Client: The target is a DUF2577 domain-containing protein from Eubacteriales.

Target sequence: MAGEKLVRLIRQGARCAIPENTLTDLVPGEVTKEEPLTILVENRFQIDSDFLILSPFCREFKDKNGTVIFDKLKQGDKVLLLRVASGQQFYVLDRGEMKK

Starting binder sequence: SRKRRARRALRSLFRAAERSPELSAEEKRHYRRLERRVEAAGGRNPADVADERWQELAESGDYSLSELEAAAMARTVFILALLQ

Backbone model:
């Protein structure tokens, strides 16, 4: 999954310029509702679309021929998120699960 | 400033990608190409540069997922650094 690769590259790059605790803000979530998008974060908090920022991997995107390049999030999708804006918002990185 | 910190984070991403044992040579080339594009854009917002590259690839219909990934990754790192 691109999300796990993204996390590893952020860790490598983050050491130089992103605060050391950025990846302690990495949390798992599960999509519970598609419209409006709602994610259950850490099996504890329902967060709605007003507080979610989606990466390009999580937004529906089609090329000029109508081929789906990235699909939108669906109910049941497991995702990785980062707490941002001093805990006020979550950035949805990609589909993926916490490991190790 | 936040913008300077975010630009440093983005440069660190490009260096991390160059050195990564997990990326293929092709993937590394896509990050280097994107880095050159950001540098050539001067003072323009790197997230906008990455978004433009992403749109170009999609409109062309001639792309690889790794090209789209590099653009999305750069945008993500820049935005995350700004939001900190």
């Amino acid at each position: 999954m691109a999300g796990e690769k993204l996390v590893r590259l952020i860790r490598q790059g983050a050491r130089c310029a992103i605060p050391e605790n950025t990846l302690t803000d990495l949390v798992p979530g599960e999509v519970t509702k598609e419209e409006p998008l709602t994610i259950l974060v850490e099996n504890r908090f329902q967060i709605d679309s007003d507080f979610l920022i989606l990466s390009p991997f999580c937004r529906e995107f089609k090329d000029k021929n109508g081929t789906v390049i990235f699909d939108k999030l669906k109910q049941g999708d497991k995702v990785l998120l980062l707490r941002v804006a001093s805990g006020q918002q979550f950035y949805v990185l990609d589909r993926g699960e916490m490991k190790k | 400033s936040r913008k300077r910190r975010a630009r440093r984070a983005l440069r660190s991403l490009f260096r991390a990608a160059e050195r990564s044992p997990e990326l293929s040579a092709e993937e590394k080339r896509h990050y280097r190409r994107l880095e050159r594009r950001v540098e050539a854009a001067g003072g323009r917002n790197p997230a906008d540069v990455a978004d433009e590259r992403w749109q170009e690839l999609a409109e062309s219909g001639d792309y690889s997922l790794s090209e789209l990934e590099a653009a999305a990754m750069a945008r993500t790192v820049f935005i995350l650094a700004l939001l900190q």

Consultant: Every structure and binding outcome here is a prediction, with no measurement behind it.

Client: What does E69Q do to the starting binder?

Consultant: It is predicted to be tolerated. In the binder's fourth helix, E69 forms a salt bridge with target K5 and rests against target F57. Glutamine keeps only the F57 contact, which suggests the charge pair is dispensable. The starting design remains the parent, the best design so far.

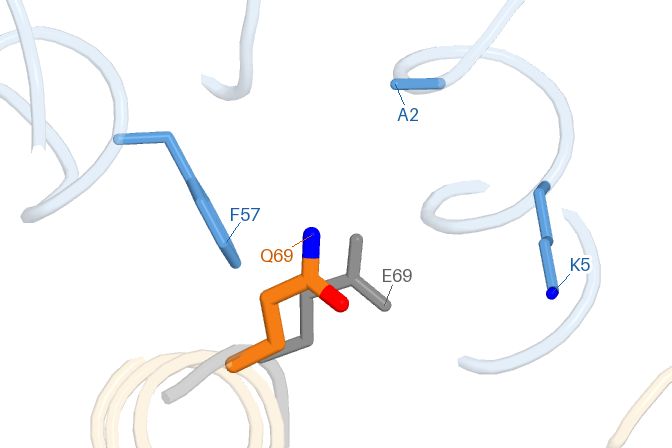
E69Q beside target A2, K5 and F57, with the old side chain gray, the new one orange and target residues blue. Dashes in these pictures mark polar contacts in a single prediction; the text counts only contacts that most of the models share.

Client: How about A16R, L23K and L83F together?

Consultant: Computed binding goes down sharply. In the parent, helix 1 residue A16 meets target Q12 and G13, loop residue L23 grazes target K5, and helix 4 residue L83 touches target V84. The variant cannot be placed reliably on the target, so its contacts offer no explanation.

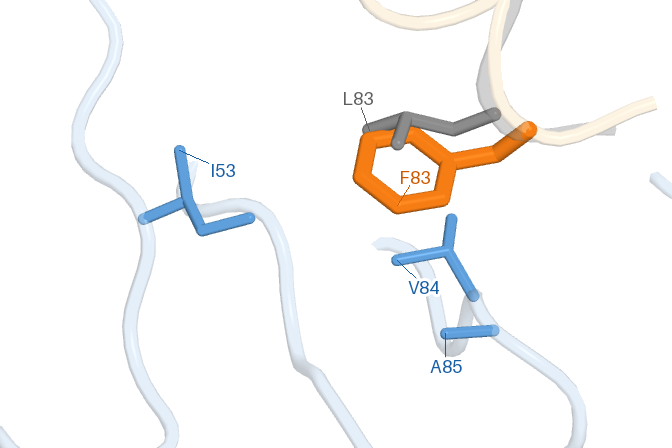
L83F with target I53, V84 and A85.

Client: And Q55F alone?

Consultant: It is predicted to be very damaging. Binder Q55, in helix 3, lies against target F61. Pairing two aromatic rings might seem attractive, but no dependable binding arrangement emerges. Perhaps the site suits a flexible polar side chain better than a rigid ring.

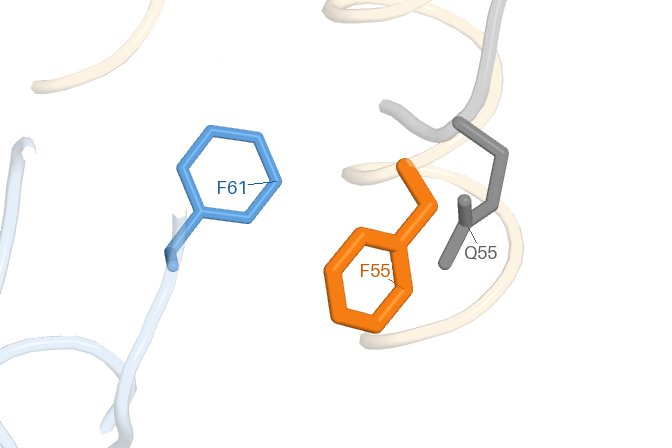
Q55F with target F61.

Client: What happens with L68I?

Consultant: The variant is predicted to bind far better and becomes the parent. Both side chains reach from helix 4 to target I69 and F70. Elsewhere, binder A72, M73 and L83 gain contacts with target F70, M1 and Y91, respectively, while the E69 salt bridge and binder T76's contact with target L6 disappear. Isoleucine branches closer to the backbone, which may seat the helix better on this hydrophobic surface.

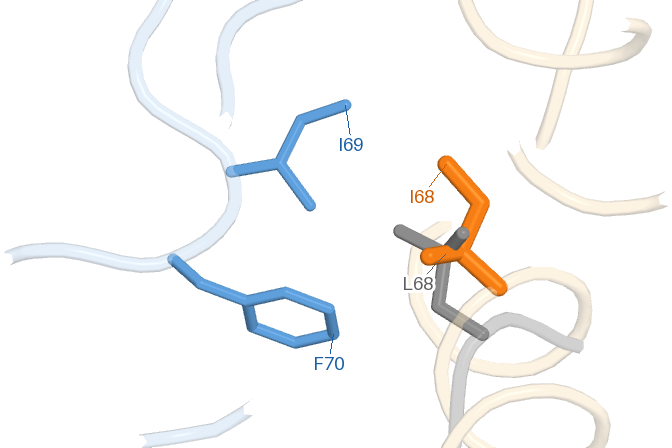
L68I with target I69 and F70.

Client: What if that parent takes A16V and E69R?

Consultant: Computed binding goes down steeply. Binder V16 keeps alanine's contact with target Q12, but where E69 touches target M1, F57 and F70, arginine retains only F70. Hydrogen bonds to target G13 and K64 also vanish, despite a new salt bridge from binder D51 to target R59. Lost packing at position 69 may matter, though this pair cannot separate the substitutions.

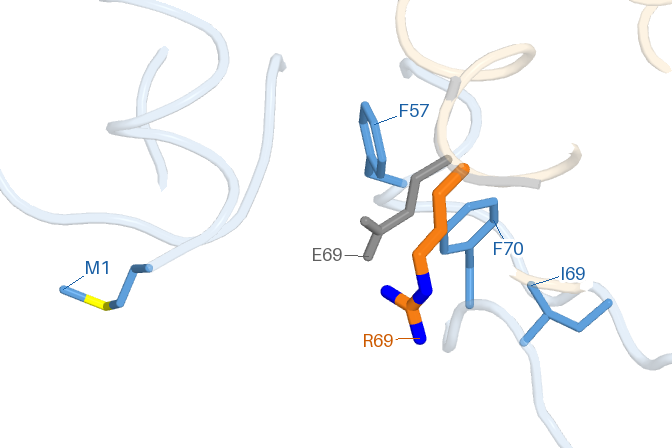
E69R with target M1, F57, I69 and F70.

Client: How do S60Y, A81W and Q84M fare?

Consultant: They are predicted to be highly damaging. In the parent, the backbone of S60 in helix 3 hydrogen-bonds to target K64, A81 in helix 4 skims target I18, and terminal Q84 hydrogen-bonds to target T22. Added bulk or the lost polar group could be responsible, but there is no trustworthy complex to inspect.

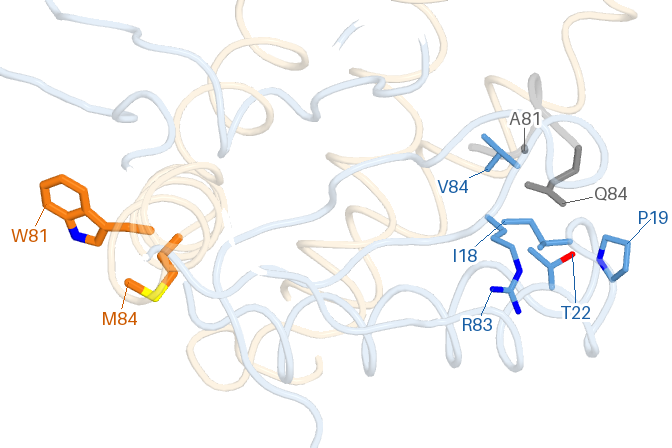
Q84M and A81W laid onto the parent's pose, with target I18, P19, T22, R83 and V84.

Client: What about K3E with I79T?

Consultant: Computed binding goes up, making this the new parent. Binder position 3, in helix 1, has no lasting target contact either way. In helix 4, threonine settles against target Y91, which isoleucine only brushes. Binder R75 also gains target P56, while M73 loses target M1. The smaller, more polar threonine may fit better beside tyrosine, but the charge reversal could contribute too.

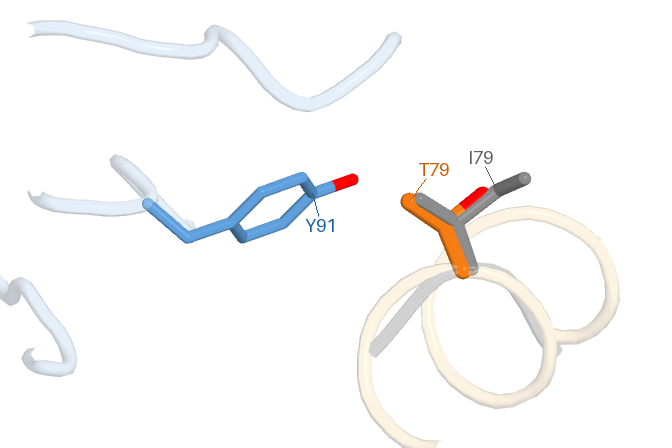
I79T with target Y91.

Client: Does A9S change anything?

Consultant: Computed binding holds about level, and the parent stays. In helix 1, alanine lightly touches target G13 and A17, whereas serine contacts target I18. Either small side chain appears to fit.

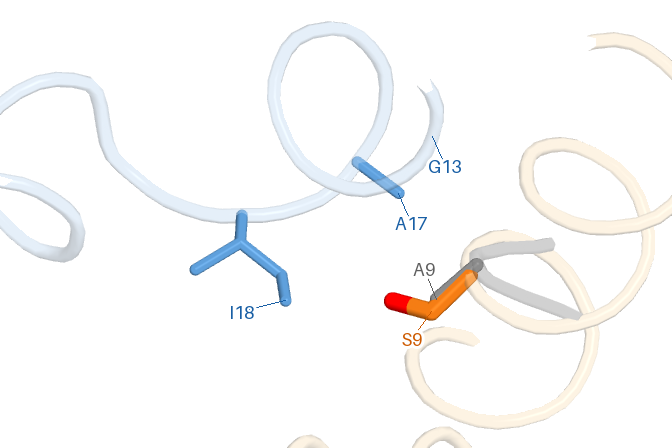
A9S with target G13, A17 and I18.

Client: And S12L, S60G and R75K?

Consultant: This variant is predicted to bind worse. In helix 1, binder S12 hydrogen-bonds to the backbone of target G13; leucine lacks the hydroxyl and meets target C16 instead. Binder G60 loses the backbone hydrogen bond to target K64, as does nearby A58, while K75 preserves helix 4's contact with target P56. The missing hydrogen bonds plausibly outweigh gains such as a salt bridge from binder D62 to target K64.

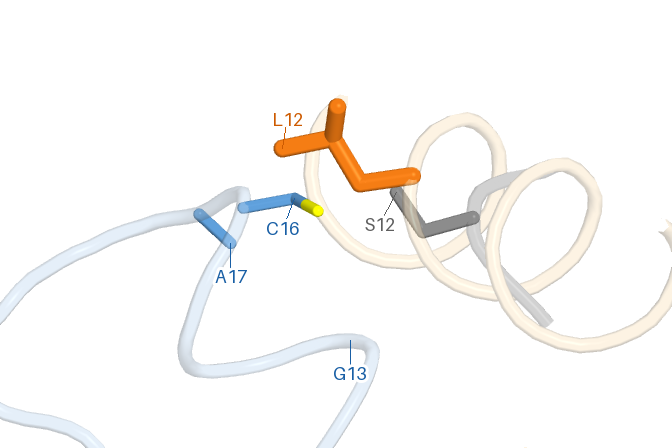
S12L with target G13, C16 and A17.

Client: What does A16V do by itself?

Consultant: It is predicted to be tolerated, without displacing the parent. Valine keeps target Q12 and adds target L9. That points toward E69R as the trouble in the earlier pair, although the parent has since changed.

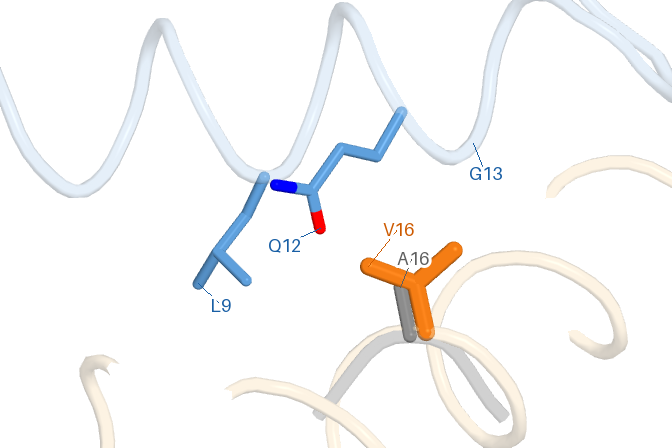
A16V with target L9, Q12 and G13.

Client: Suppose the substitutions are A16L, A58V and M73F.

Consultant: Computed binding goes down a long way. Binder L16 trades target Q12 for L9 and G13, and binder S12 loses its hydrogen bond. In helix 3, V58 still touches target F61 and D63 but loses the backbone bond to K64. In helix 4, M73 contacts target L6, L9 and I10; phenylalanine drops I10 and adds A2, K5 and F57. The larger side chains may push the binder out of position for its hydrogen bonds.

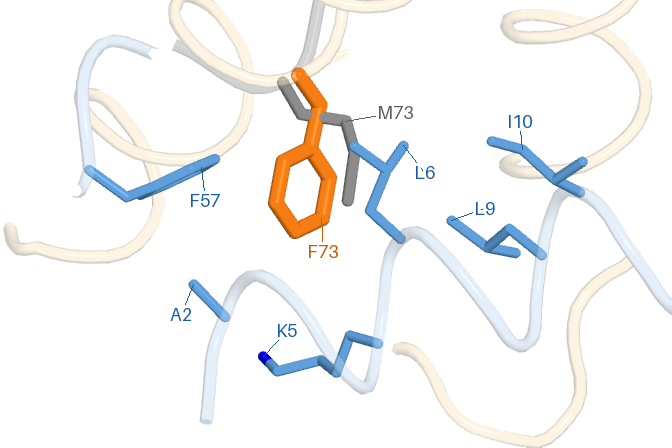
M73F with target A2, K5, L6, L9, I10 and F57.

Client: How about A9N, G61N and I68M?

Consultant: The combination is predicted to bind much worse. Binder position 9 stays at the fringe, loop residue N61 hydrogen-bonds to target K64 where glycine hardly reaches, and M68 adds target F61 to I69 and F70. However, the backbone bonds from binder S60 to target K64 and binder L83 to target A85 disappear. Losing isoleucine's shape is a reasonable suspect given L68I, but these mixed changes do not settle it.

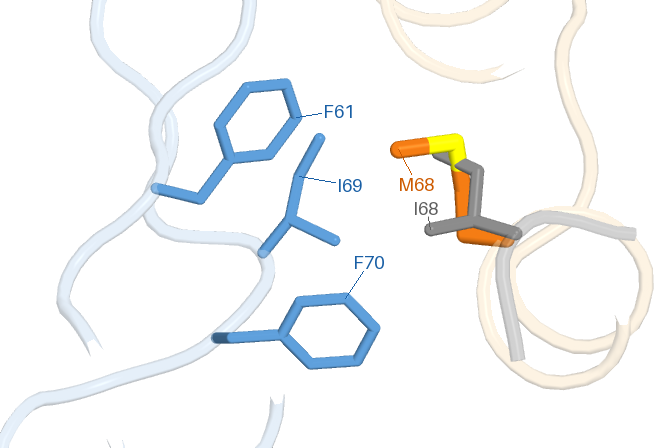
I68M with target F61, I69 and F70.

Client: What comes of R5F, A72L and L80M?

Consultant: They are predicted to be strongly damaging. Binder position 5, in helix 1, moves from target A17 to I18 and P19. In helix 4, L72 meets the same target P56, F57 and F70 as alanine, while M80 keeps target L82 and Y91 but swaps I10 for L93. Binder W54 loses target P56, and L83 loses its backbone bond. Extra bulk at 72 might lift the helix, though no substitution is isolated.

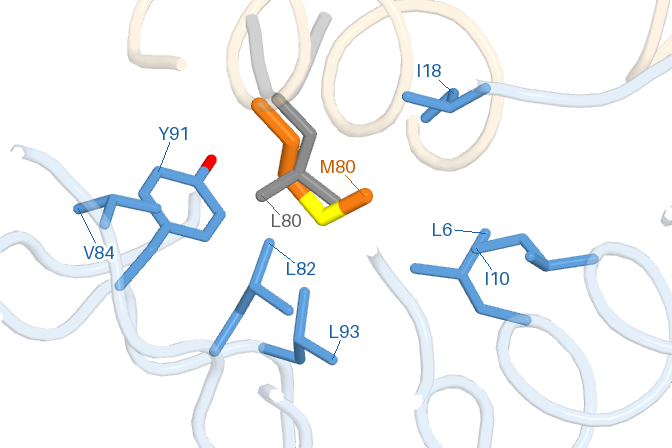
L80M with target L6, I10, I18, L82, V84, Y91 and L93.

Client: And Q55M with Y63K?

Consultant: Computed binding goes down. Binder Y63, in a loop, hydrogen-bonds to target D63 and lies against both it and target I69. Lysine makes no stable contact, despite the acidic partner on offer. Binder M55 also has less contact with target F61 than glutamine does. Either loss could explain the decline.

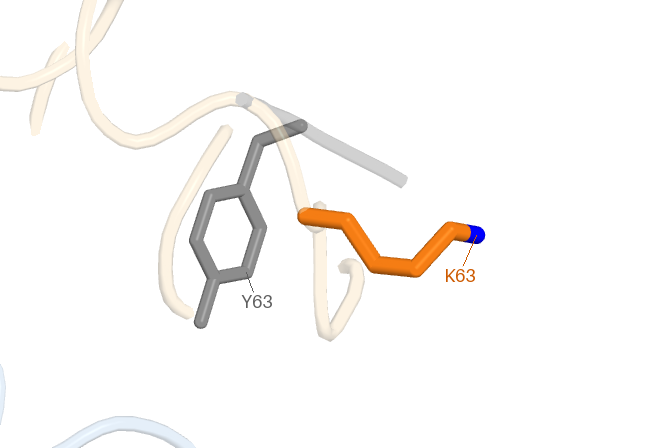
Y63K, with the parent binder laid onto the variant's pose and no target residue close enough to draw.

Client: What about L80I and L83A?

Consultant: The pair is predicted to bind worse. Binder I80 holds target L82 and Y91 but loses I10. Binder A83 still touches target V84, without the backbone bond to A85. Although binder V77 picks up target I10, the leucines seem to fit this hydrophobic patch better.

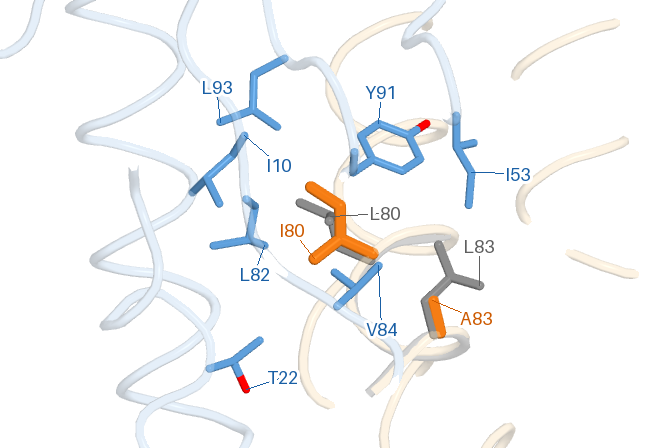
L80I and L83A with target I10, T22, I53, L82, V84, Y91 and L93.

Client: How do A17L, W54R and A81G turn out?

Consultant: Together they are predicted to be advantageous, and the variant becomes the parent. In helix 1, leucine rests on target L9, which alanine scarcely reaches. In helix 3, arginine keeps tryptophan's contacts with target P56 and F61, while binder G81 gives up a marginal contact with target I18. Binder S20 and E22 gain hydrogen bonds to target Q12, and I68 gains target F61. Better hydrophobic packing and the new bonds may both help, but the credit belongs to the set.

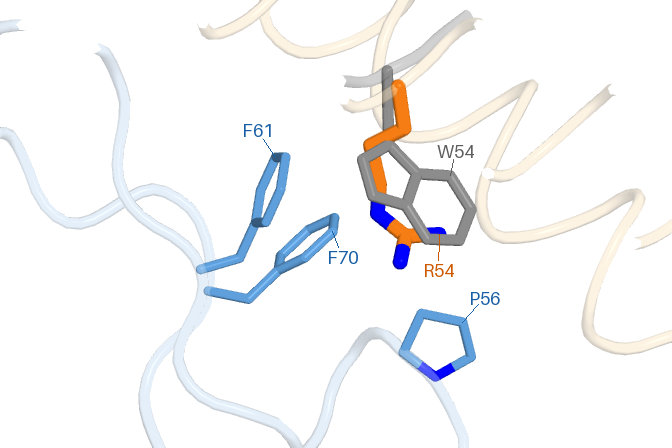
W54R with target P56, F61 and F70.

Client: What follows from L17A with R75H?

Consultant: Computed binding goes down dramatically. The parent's L17 and R75 contact target L9 and P56, respectively, and the variant has no convincing placement. Earlier parents manage with A17, which casts suspicion on the shorter, mostly uncharged histidine, but they also differ at positions 54 and 81.

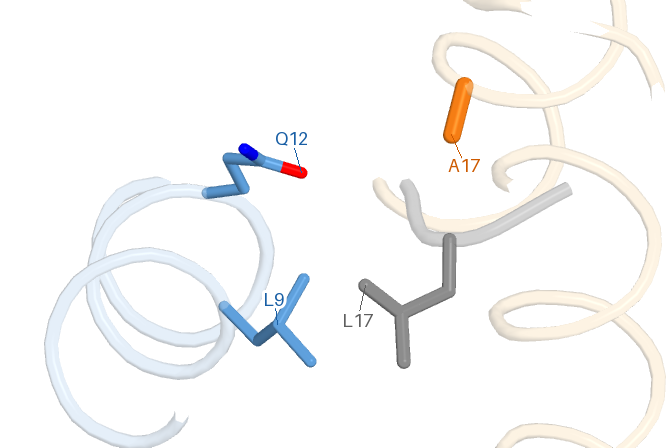
L17A laid onto the parent's pose, with target L9 and Q12.

Client: And A72G?

Consultant: It is predicted to be tolerated, leaving the parent in place. Alanine nestles against target P56, F57 and F70; glycine only grazes the first two, and binder M73 loses target I10. The methyl group apparently contributes less than its contacts suggest.

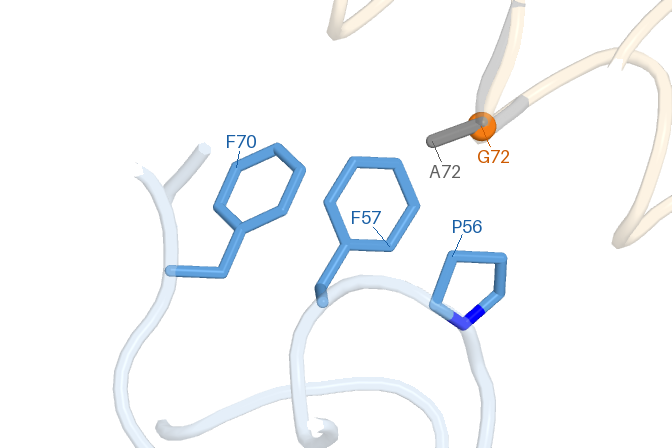
A72G with target P56, F57 and F70.

Client: Which design is best overall?

Consultant: The one carrying L68I, then K3E and I79T, then A17L, W54R and A81G. It is predicted to bind far better than the start, with a confidently modelled interface.

Its sequence: SRERRARRALRSLFRALERSPELSAEEKRHYRRLERRVEAAGGRNPADVADERRQELAESGDYSLSEIEAAAMARTVFTLGLLQ

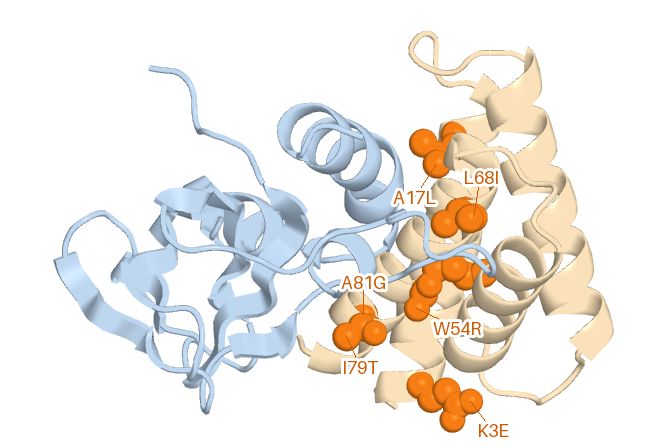
The whole final complex, with the target pale blue, the binder pale orange and side chains that differ from the start as orange spheres.

Client: So what does this target want from a binder?

Consultant: The predictions favor a closely fitted, largely hydrophobic face on helix 4. The clearest preference is isoleucine at binder 68, against target F61, I69 and F70. The best design also has a small residue at 72, methionine at 73 against target M1, L6, L9 and I10, and threonines at 76 and 79 beside target Y91. Its leucines at 80 and 83 cover the target's strands around L82 and V84.

Around that face, the favored design places binder L17 on target L9 and uses polar groups as anchors: binder S12 to the backbone of target G13, S20 and E22 to target Q12, and Y63 to target D63. Binder E22 and E27 pair with target R8 and K5, while the binder backbone at 58 and 60 holds target K64.

The predictions argue against phenylalanine at binder 55. Less certainly, because the substitutions come in groups, they disfavor arginine at 69, histidine at 75, lysine at 63 and added bulk at 58, 72 or 73. Extra contacts alone do not reliably raise computed binding, especially when existing hydrogen bonds are lost along the way.